We began with a nanobody seated against a helical stretch of its target, PTS sugar transporter subunit IIB from Actinomycetes. All the structures and binding outcomes here were computed; none came from an experiment.

The target sequence: MKIITVCTMGIGTSILLKMNVEKVLDQLGLSGSVEASDLGSARGASQSADLIMTNAEMARALSDVAVPVAVVHNFMDTEEIARALREAARQ

The starting nanobody: QWQLVESGGGLVQAGGSLRLSCTASGFTYPILLMGWYRQTAGNEREWVAFINTDGRTVYADSVKGRFTISRDNAKNTVYLQMNSLKPEDTAVYYCAAVTEPGEGLEEYWGQGTPVTVSS

A model of the two together, with the target as the first chain:
């Protein structure tokens, strides 16, 4: 599973989500790669990705991509991230 | 007022090493992530390495195995140990911090410290 993380501010906020997603993947025993992106790069990168994880604002900006988009409201909430990852893994 | 102060940049021969430091002060909210970007003339700023409060680290593929990020929480300082330097590592290196003031994440950058790697 290839996951792209996107956030509103600079790439550092996308990296924060990437690191927490990686932590949760390890905790759940799920395999996957996570790449942080900015909005400008995310559409191109989505063509080779299985999931985008982002906030509500960026999800609206990415409504035209074919890849599933999971919204995470609190990037520090590992339970929210875990629910999103389990749902995506079941697909 | 918040500050991010970088130090340790300079001129070094290819194959050499440098250690960058960044000290954060004056932040009202906890710092969730610190790390480094770099930018070469005429190019987009690219991320290099980050470390979070749990001590987890991430590295760009171009620096894995050569650069090591670490932290000293007592000094609110992060370090970037850069080994086996190549001319393509020449850039201005920027310290960055991510905090969560109120209900949003924000990212802050320092002024940058130039690094030149001569061949």
């Amino acid at each position: 599973m290839k996951i792209i993380t996107v956030c509103t501010m600079g790439i550092g906020t996308s990296i924060l989500l990437k690191m927490n997603v990686e932590k949760v993947l390890d905790q759940l025993g799920l395999s996957g790669s996570v790449e942080a992106s900015d909005l400008g790069s995310a559409r191109g990168a989505s063509q080779s990705a299985d999931l985008i994880m982002t906030n509500a604002e960026m999800a609206r900006a990415l409504s035209d991509v074919a890849v599933p988009v999971a919204v995470v409201h609190n990037f520090m909430d590992t339970e929210e991230i875990a629910r999103a990852l389990r749902e995506a893994a079941r697909q | 007022q918040w500050q991010l102060v970088e130090s340790g940049g300079g001129l070094v021969q290819a194959g050499g090493s440098l250690r960058l430091s960044c000290t954060a002060s004056g932040f009202t909210y906890p710092i969730l992530l610190m790390g480094w970007y770099r930018q070469t003339a005429g190019n987009e700023r690219e991320w290099v390495a980050f470390i979070n409060t749990d001590g987890r680290t991430v590295y760009a593929d171009s620096v894995k195995g050569r650069f090591t990020i670490s932290r000293d929480n007592a000094k609110n300082t992060v370090y970037l140990q850069m080994n086996s330097l190549k001319p393509e590592d020449t850039a201005v290196y920027y310290c960055a911090a991510v905090t969560e003031p109120g209900e949003g994440l924000e990212e802050y950058w320092g002024q940058g410290t130039p690094v030149t790697v001569s061949s």

I'll number residues sequentially along each chain, without an antibody numbering scheme. At the centre, the binder's Leu33, Tyr37, Trp47 and Phe50 covered a hydrophobic patch formed by the target's Ile11, Ile15, Leu16 and Met19. Binder Val98 lay against target Gly12, whose backbone was hydrogen-bonded to binder Tyr37 and Glu107.

On one side, Asp54 and Arg56 of the binder's CDR2 loop made salt bridges with target Lys23 and Asp26, respectively. On the other, Leu32 of CDR1 and Leu105 of CDR3 reached the target loop carrying Phe75 and Met76. Each step started from the best design so far, which I'll call the parent.

We first swapped phenylalanine 50 to isoleucine, and the nanobody was predicted to bind far less readily. The ring had rested on target Ile15, and without it no reliable pose emerged. Perhaps a smaller, branched side chain could not fill the same space. The parent stayed.

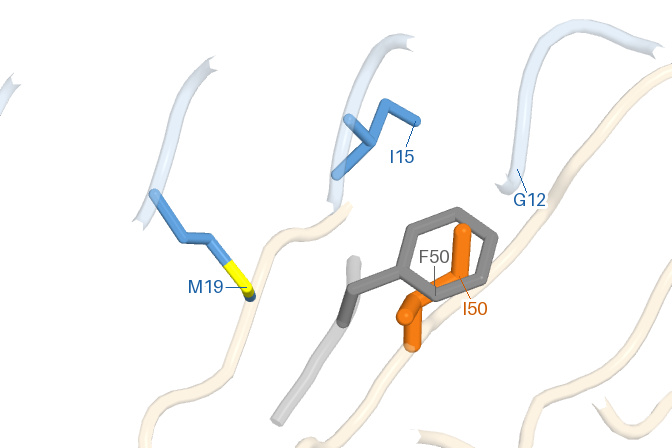
Phenylalanine 50 to isoleucine, with the old side chain in gray, the new one in orange, and target Gly12, Ile15 and Met19 in blue. Each close-up shows one of several predicted models, with close polar atoms joined by dashes; the text counts only contacts that most of the models share.

Changing leucine 33 to phenylalanine hurt predicted binding badly. Leu33 had nestled among target Ile15, Leu16 and Met19, whereas the variant could not be placed with confidence. A rigid ring may have been too bulky there, and the swap was dropped.

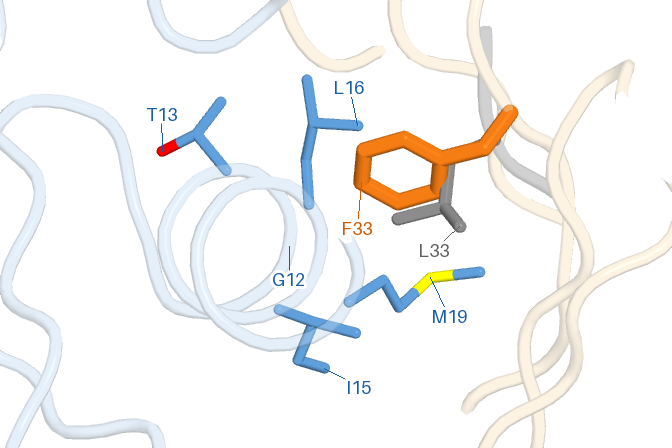
Leucine 33 to phenylalanine, among target Ile15, Leu16 and Met19.

Phenylalanine 50 to glutamine gave what was expected to be a far looser binder than the parent. The aromatic contact with target Ile15 gave way to an uncertain pose. A polar amide was probably a poor partner for that hydrophobic surface, and Phe50 remained.

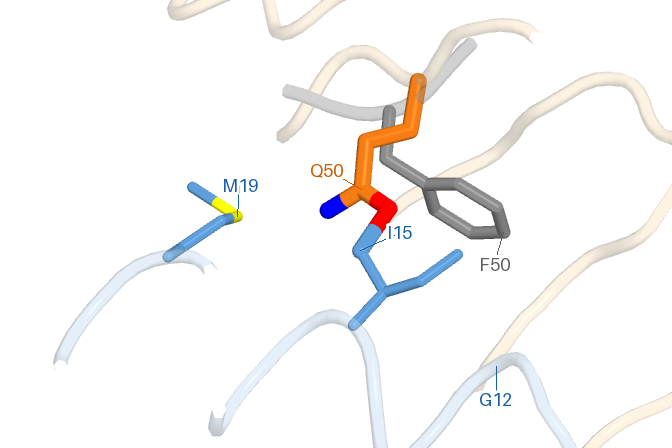
Phenylalanine 50 to glutamine, beside target Gly12, Ile15 and Met19.

Next came valine 58 to aspartate, and the nanobody was predicted to bind more readily. Valine had simply leaned on target Lys18 and Met19; aspartate formed a salt bridge with that lysine. Answering its positive charge plausibly explained the gain. Nearby, binder Leu33 and Phe50 picked up target Gly12, and binder Arg56 reached target Met19, although Leu33 left target Ile15. This became the parent.

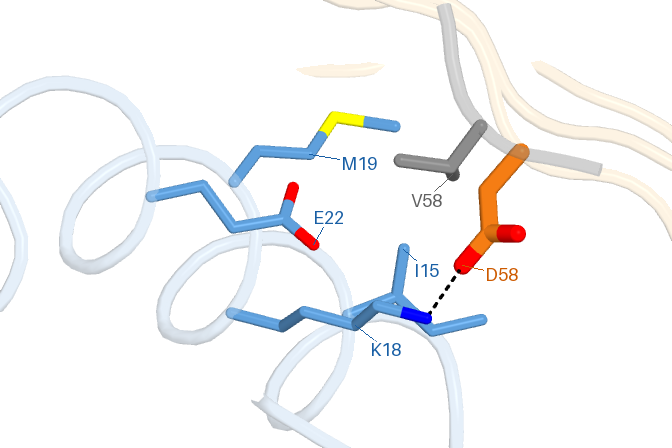
Valine 58 to aspartate, with target Lys18, Met19 and Glu22.

Together, leucine 32 to proline, aspartate 54 to glutamate and glutamate 100 to glutamine helped computed binding. Position 32 still touched target Leu16 and Met76, and position 54 still paired with target Lys23. Where Glu100 had only grazed target Asn74 and Met76, the neutral glutamine hydrogen-bonded to the first and lay against the second. That was a tempting explanation, but this step could not separate the swaps. All three were carried forward.

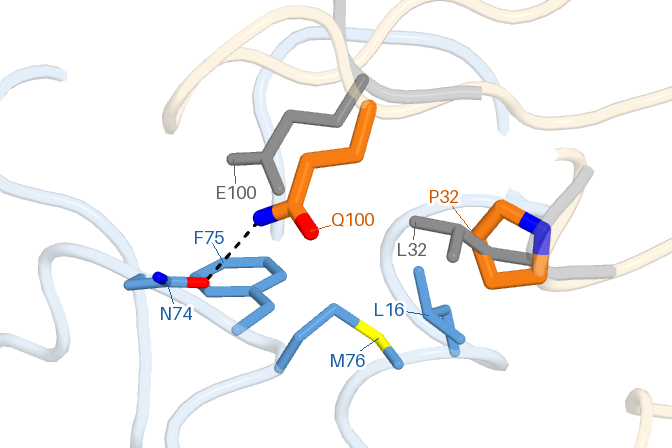
Leucine 32 to proline and glutamate 100 to glutamine, near target Leu16, Asn74 and Met76.

Proline 32 to asparagine, arginine 56 to valine and glutamate 107 to threonine made a much looser binder, as modelled. Asn32 kept the proline's contacts, but Val56 could not replace the arginine's salt bridges to target Glu22 and Asp26. The shorter Thr107 lost the backbone hydrogen bond to target Gly12 and merely brushed target Thr13. Either polar loss could have mattered, and we kept the parent.

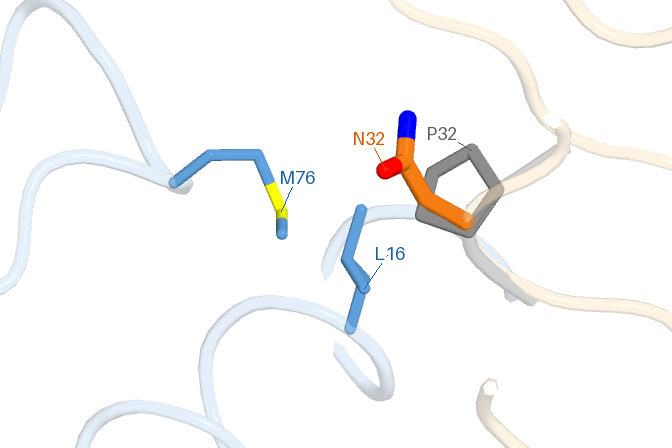
Proline 32 to asparagine, beside target Leu16 and Met76.

With glutamate 54 to aspartate, aspartate 58 to valine and leucine 105 to proline, the nanobody was expected to bind less readily. The salt bridge to target Lys23 survived, but valine gave up the one to target Lys18. Pro105 held target Thr13 and Phe75 while letting go of Leu16. Undoing the earlier gain at position 58 probably contributed, and none of these swaps was kept.

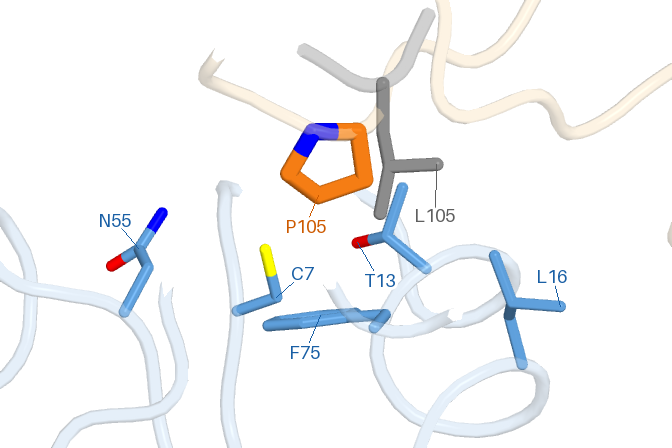
Leucine 105 to proline, with target Thr13, Leu16 and Phe75.

On its own, the proline 32 to leucine change was roughly neutral for predicted binding. Both side chains touched target Leu16 and Met76, so either nonpolar residue seemed adequate. This suggested that the earlier three-swap gain owed more to position 54, position 100 or both. The parent kept its proline.

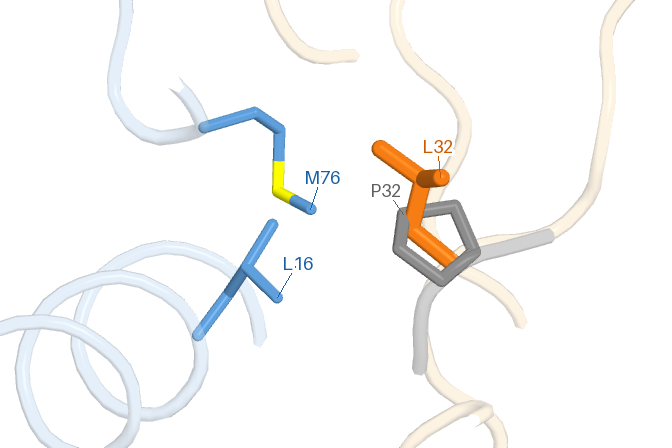
Proline 32 to leucine, next to target Leu16 and Met76.

Phenylalanine 50 to isoleucine, glutamine 100 to phenylalanine and glutamate 107 to valine were predicted to make a far looser binder. The old residues had supplied packing on target Ile15 and hydrogen bonds to target Asn74 and Gly12; the new ones gave no trustworthy pose to compare. Ile50 had already fared badly alone, so we learned little about its companions, and the parent stood.

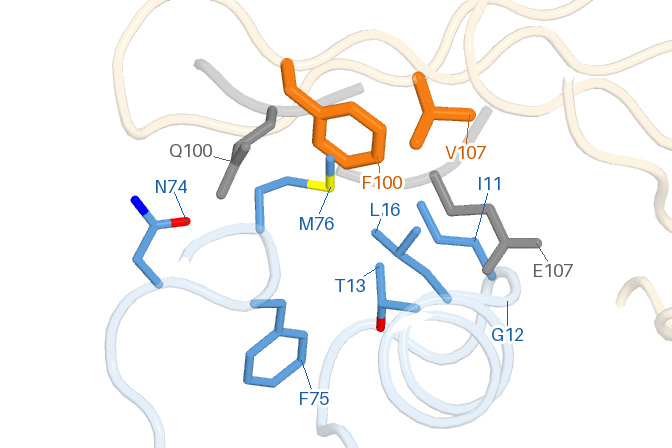
Glutamine 100 to phenylalanine and glutamate 107 to valine, with target Gly12, Thr13, Asn74 and Met76.

After arginine 56 to lysine, aspartate 58 to glutamine and glutamine 100 to phenylalanine, the modelled nanobody bound much less readily. Lys56 paired with target Glu22 but not Asp26, and Gln58 offered target Lys18 a hydrogen bond in place of a salt bridge. Phe100 lay against target Asn74 and Met76 without the glutamine's hydrogen bond, while binder Glu107 lost its bond to target Gly12. These polar losses may have added up, and the variant was set aside.

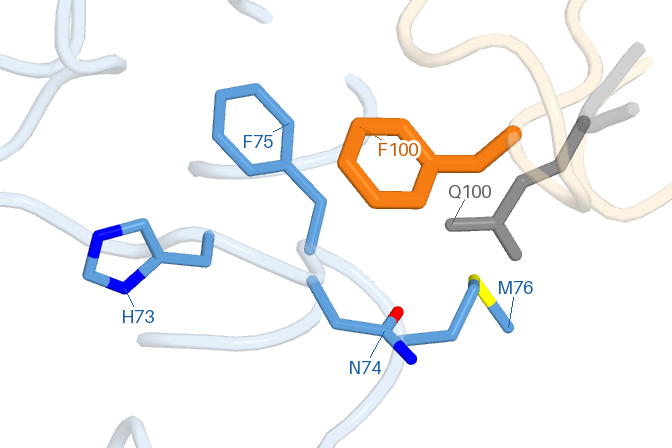
Glutamine 100 to phenylalanine, beside target His73, Asn74, Phe75 and Met76.

The combination of glycine 102 to glutamate, glutamate 103 to tyrosine and leucine 105 to glutamine helped predicted binding. Position 102 made no lasting contact before or after, and position 103 lost its touch on target Asn74. Gln105 gave up target Leu16, kept Thr13 and Phe75, and added Cys7, along with hydrogen bonds to target Asn55 and the backbone of target His73.

Glutamine can pack with its stem and bond with its tip, which seemed to suit this partly polar site, though the swap was never tested alone. Meanwhile, binder Val98 gained target Thr13 and Leu16, and binder Gln100 traded its hydrogen bond to target Asn74 for packing. All three swaps entered the new parent.

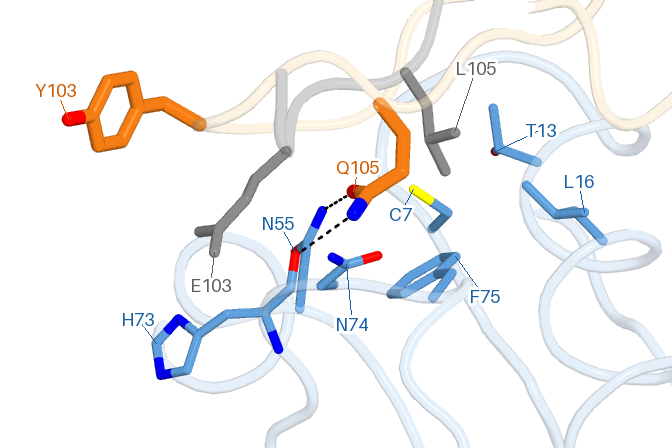
Leucine 105 to glutamine and glutamate 103 to tyrosine, with target Cys7, Thr13, Asn55, His73, Asn74 and Phe75.

Leucine 33 to tyrosine, phenylalanine 50 to serine and glutamate 107 to glutamine produced a far looser binder by computation. The original residues had all met target Gly12, with the first two also covering Ile15, and the variant found no convincing pose. Enlarging one central side chain while shrinking another may have spoiled the fit. The parent was retained.

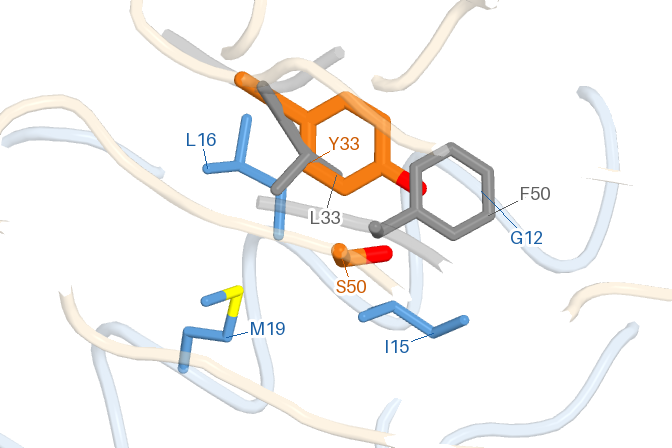
Leucine 33 to tyrosine and phenylalanine 50 to serine, near target Gly12, Ile15, Leu16 and Met19.

We then took phenylalanine 50 to glutamine, glutamate 54 to aspartate and arginine 56 to tyrosine, and the nanobody was predicted to bind far less readily. Gln50 touched target Ile15 and Met19 but left Gly12. Asp54 still paired with target Lys23, while uncharged Tyr56 lost the salt bridge to target Glu22. In the framework, Tyr37 lost its bond to target Gly12, and Trp47 slipped off target Ile11. The disturbance seemed to spread through the centre, and nothing was carried forward.

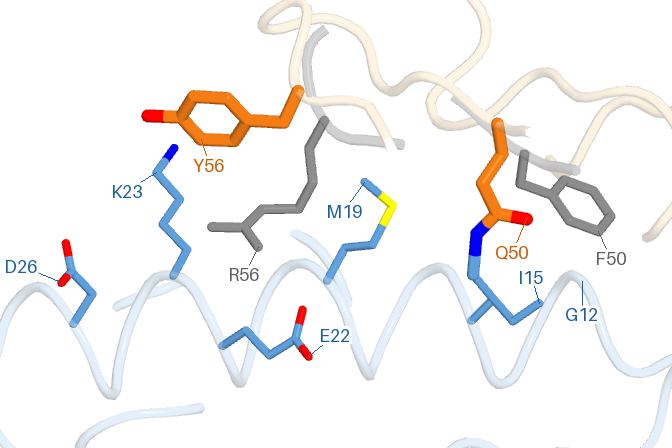
Arginine 56 to tyrosine and phenylalanine 50 to glutamine, with target Ile15, Met19, Glu22 and Asp26.

Swapping asparagine 52 to leucine, threonine 57 to methionine and glutamine 105 to valine hurt modelled binding severely. Position 52 still rested on target Met19, and position 57 still only skimmed it. Val105, however, lost target Cys7 and the hydrogen bonds to target Asn55 and His73. Target Glu22 also lost its pairing with binder Arg56 and sat near the like-charged binder Asp58. Trouble on either flank could have been responsible, and the parent stayed.

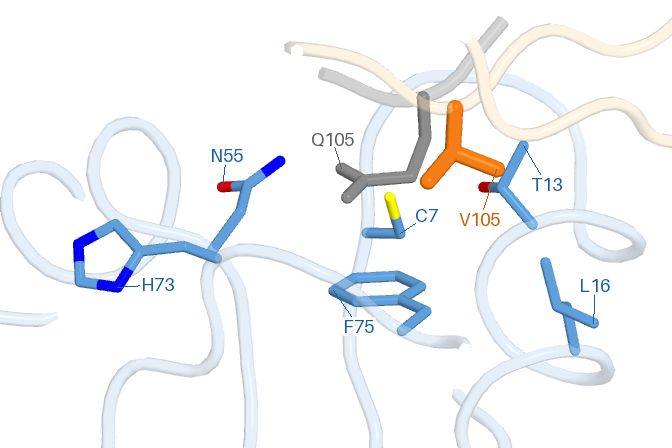
Glutamine 105 to valine, among target Cys7, Thr13, Asn55, His73 and Phe75.

Proline 32 to leucine, glutamate 54 to aspartate and glutamine 105 to threonine were expected to give a looser binder. The first two kept their contacts. Threonine held target Thr13 and Phe75 but, although polar, was apparently too short to reach target Cys7, Asn55 and His73. Binder Gln100 also lost its packing on the target loop while regaining a hydrogen bond to Asn74 there. These swaps were dropped.

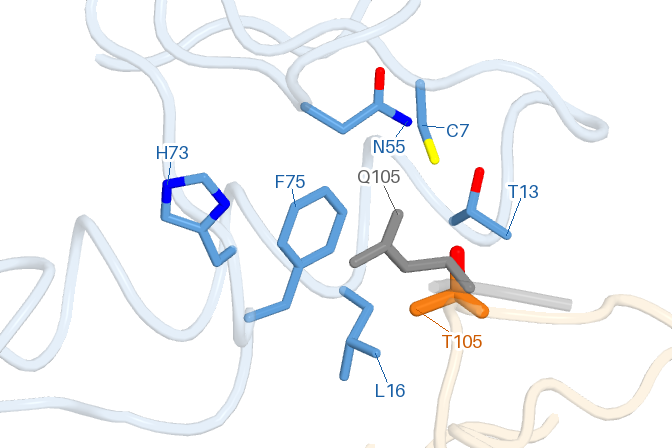
Glutamine 105 to threonine, with target Cys7, Thr13, Asn55, His73 and Phe75.

With valine 98 to leucine alone, the nanobody was computed to bind far less readily. Leucine touched the same target residues, Gly12, Thr13 and Leu16, but contacts changed around it. Binder Pro32 left target Leu16, binder Leu33 left target Gly12, and binder Gln105 lost its bond to target Asn55. My inference was that the extra carbon wedged the surfaces apart. Valine remained.

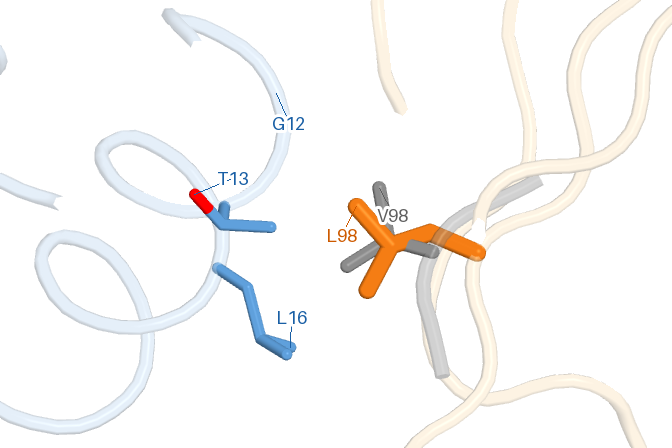
Valine 98 to leucine, against target Gly12, Thr13 and Leu16.

Changing leucine 33 to phenylalanine, valine 98 to glutamine and glutamate 107 to aspartate greatly hurt predicted binding. All three parent residues had gathered around target Gly12, and their replacements gave no dependable pose. Phe33 had done the same alone, so the other two swaps could not be judged separately. The parent was unchanged.

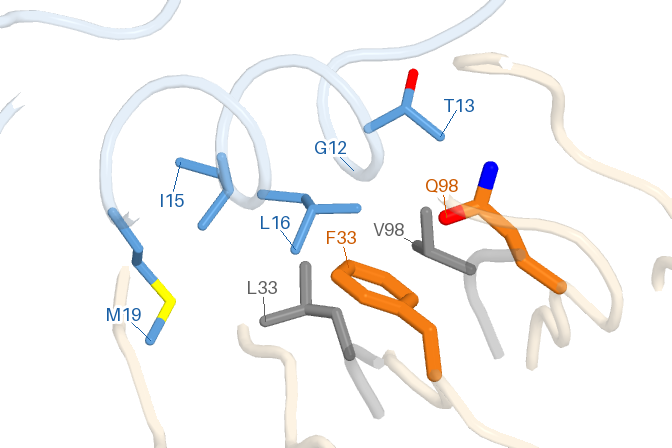
Leucine 33 to phenylalanine and valine 98 to glutamine, near target Gly12, Thr13, Ile15, Leu16 and Met19.

The best design overall was therefore the parent from the eleventh step, carrying Pro32, Glu54, Asp58, Gln100, Glu102, Tyr103 and Gln105. It was predicted to bind far better than the starting nanobody, with a confidently modelled interface.

Its sequence: QWQLVESGGGLVQAGGSLRLSCTASGFTYPIPLMGWYRQTAGNEREWVAFINTEGRTDYADSVKGRFTISRDNAKNTVYLQMNSLKPEDTAVYYCAAVTQPEYGQEEYWGQGTPVTVSS

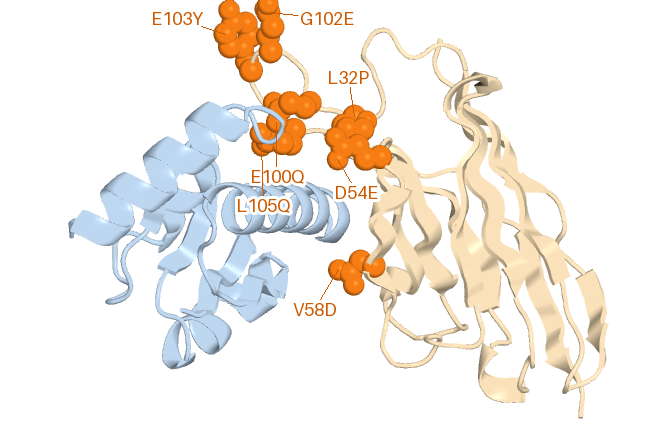
The whole final complex, with the target in pale blue, the binder in pale orange, and side chains that differ from the start as orange spheres.

So what did this target want? The predictions favored a closely fitted hydrophobic centre, with binder Leu33, Phe50 and Val98 around target Gly12, Ile15 and Leu16. The binder's Tyr37 and Trp47, never varied, covered target Ile11, and its Glu107, varied only alongside other swaps, bonded to the target backbone.

Along the target helix, the predictions favored complementary charges: most clearly binder Asp58 for target Lys18, along with an acid at binder position 54 for target Lys23 and binder Arg56 for target Glu22. Toward the target's loops, the preferred designs had glutamines at binder positions 100 and 105, able both to pack and to hydrogen-bond, while position 32 accepted proline or leucine.

The things to avoid in the binder, by these predictions, were extra bulk at 33 or 98 and loss of the ring at 50. Less certainly, because those swaps came in groups, they also argued against shorter side chains at 105 or 107 and against removing the charge at 56.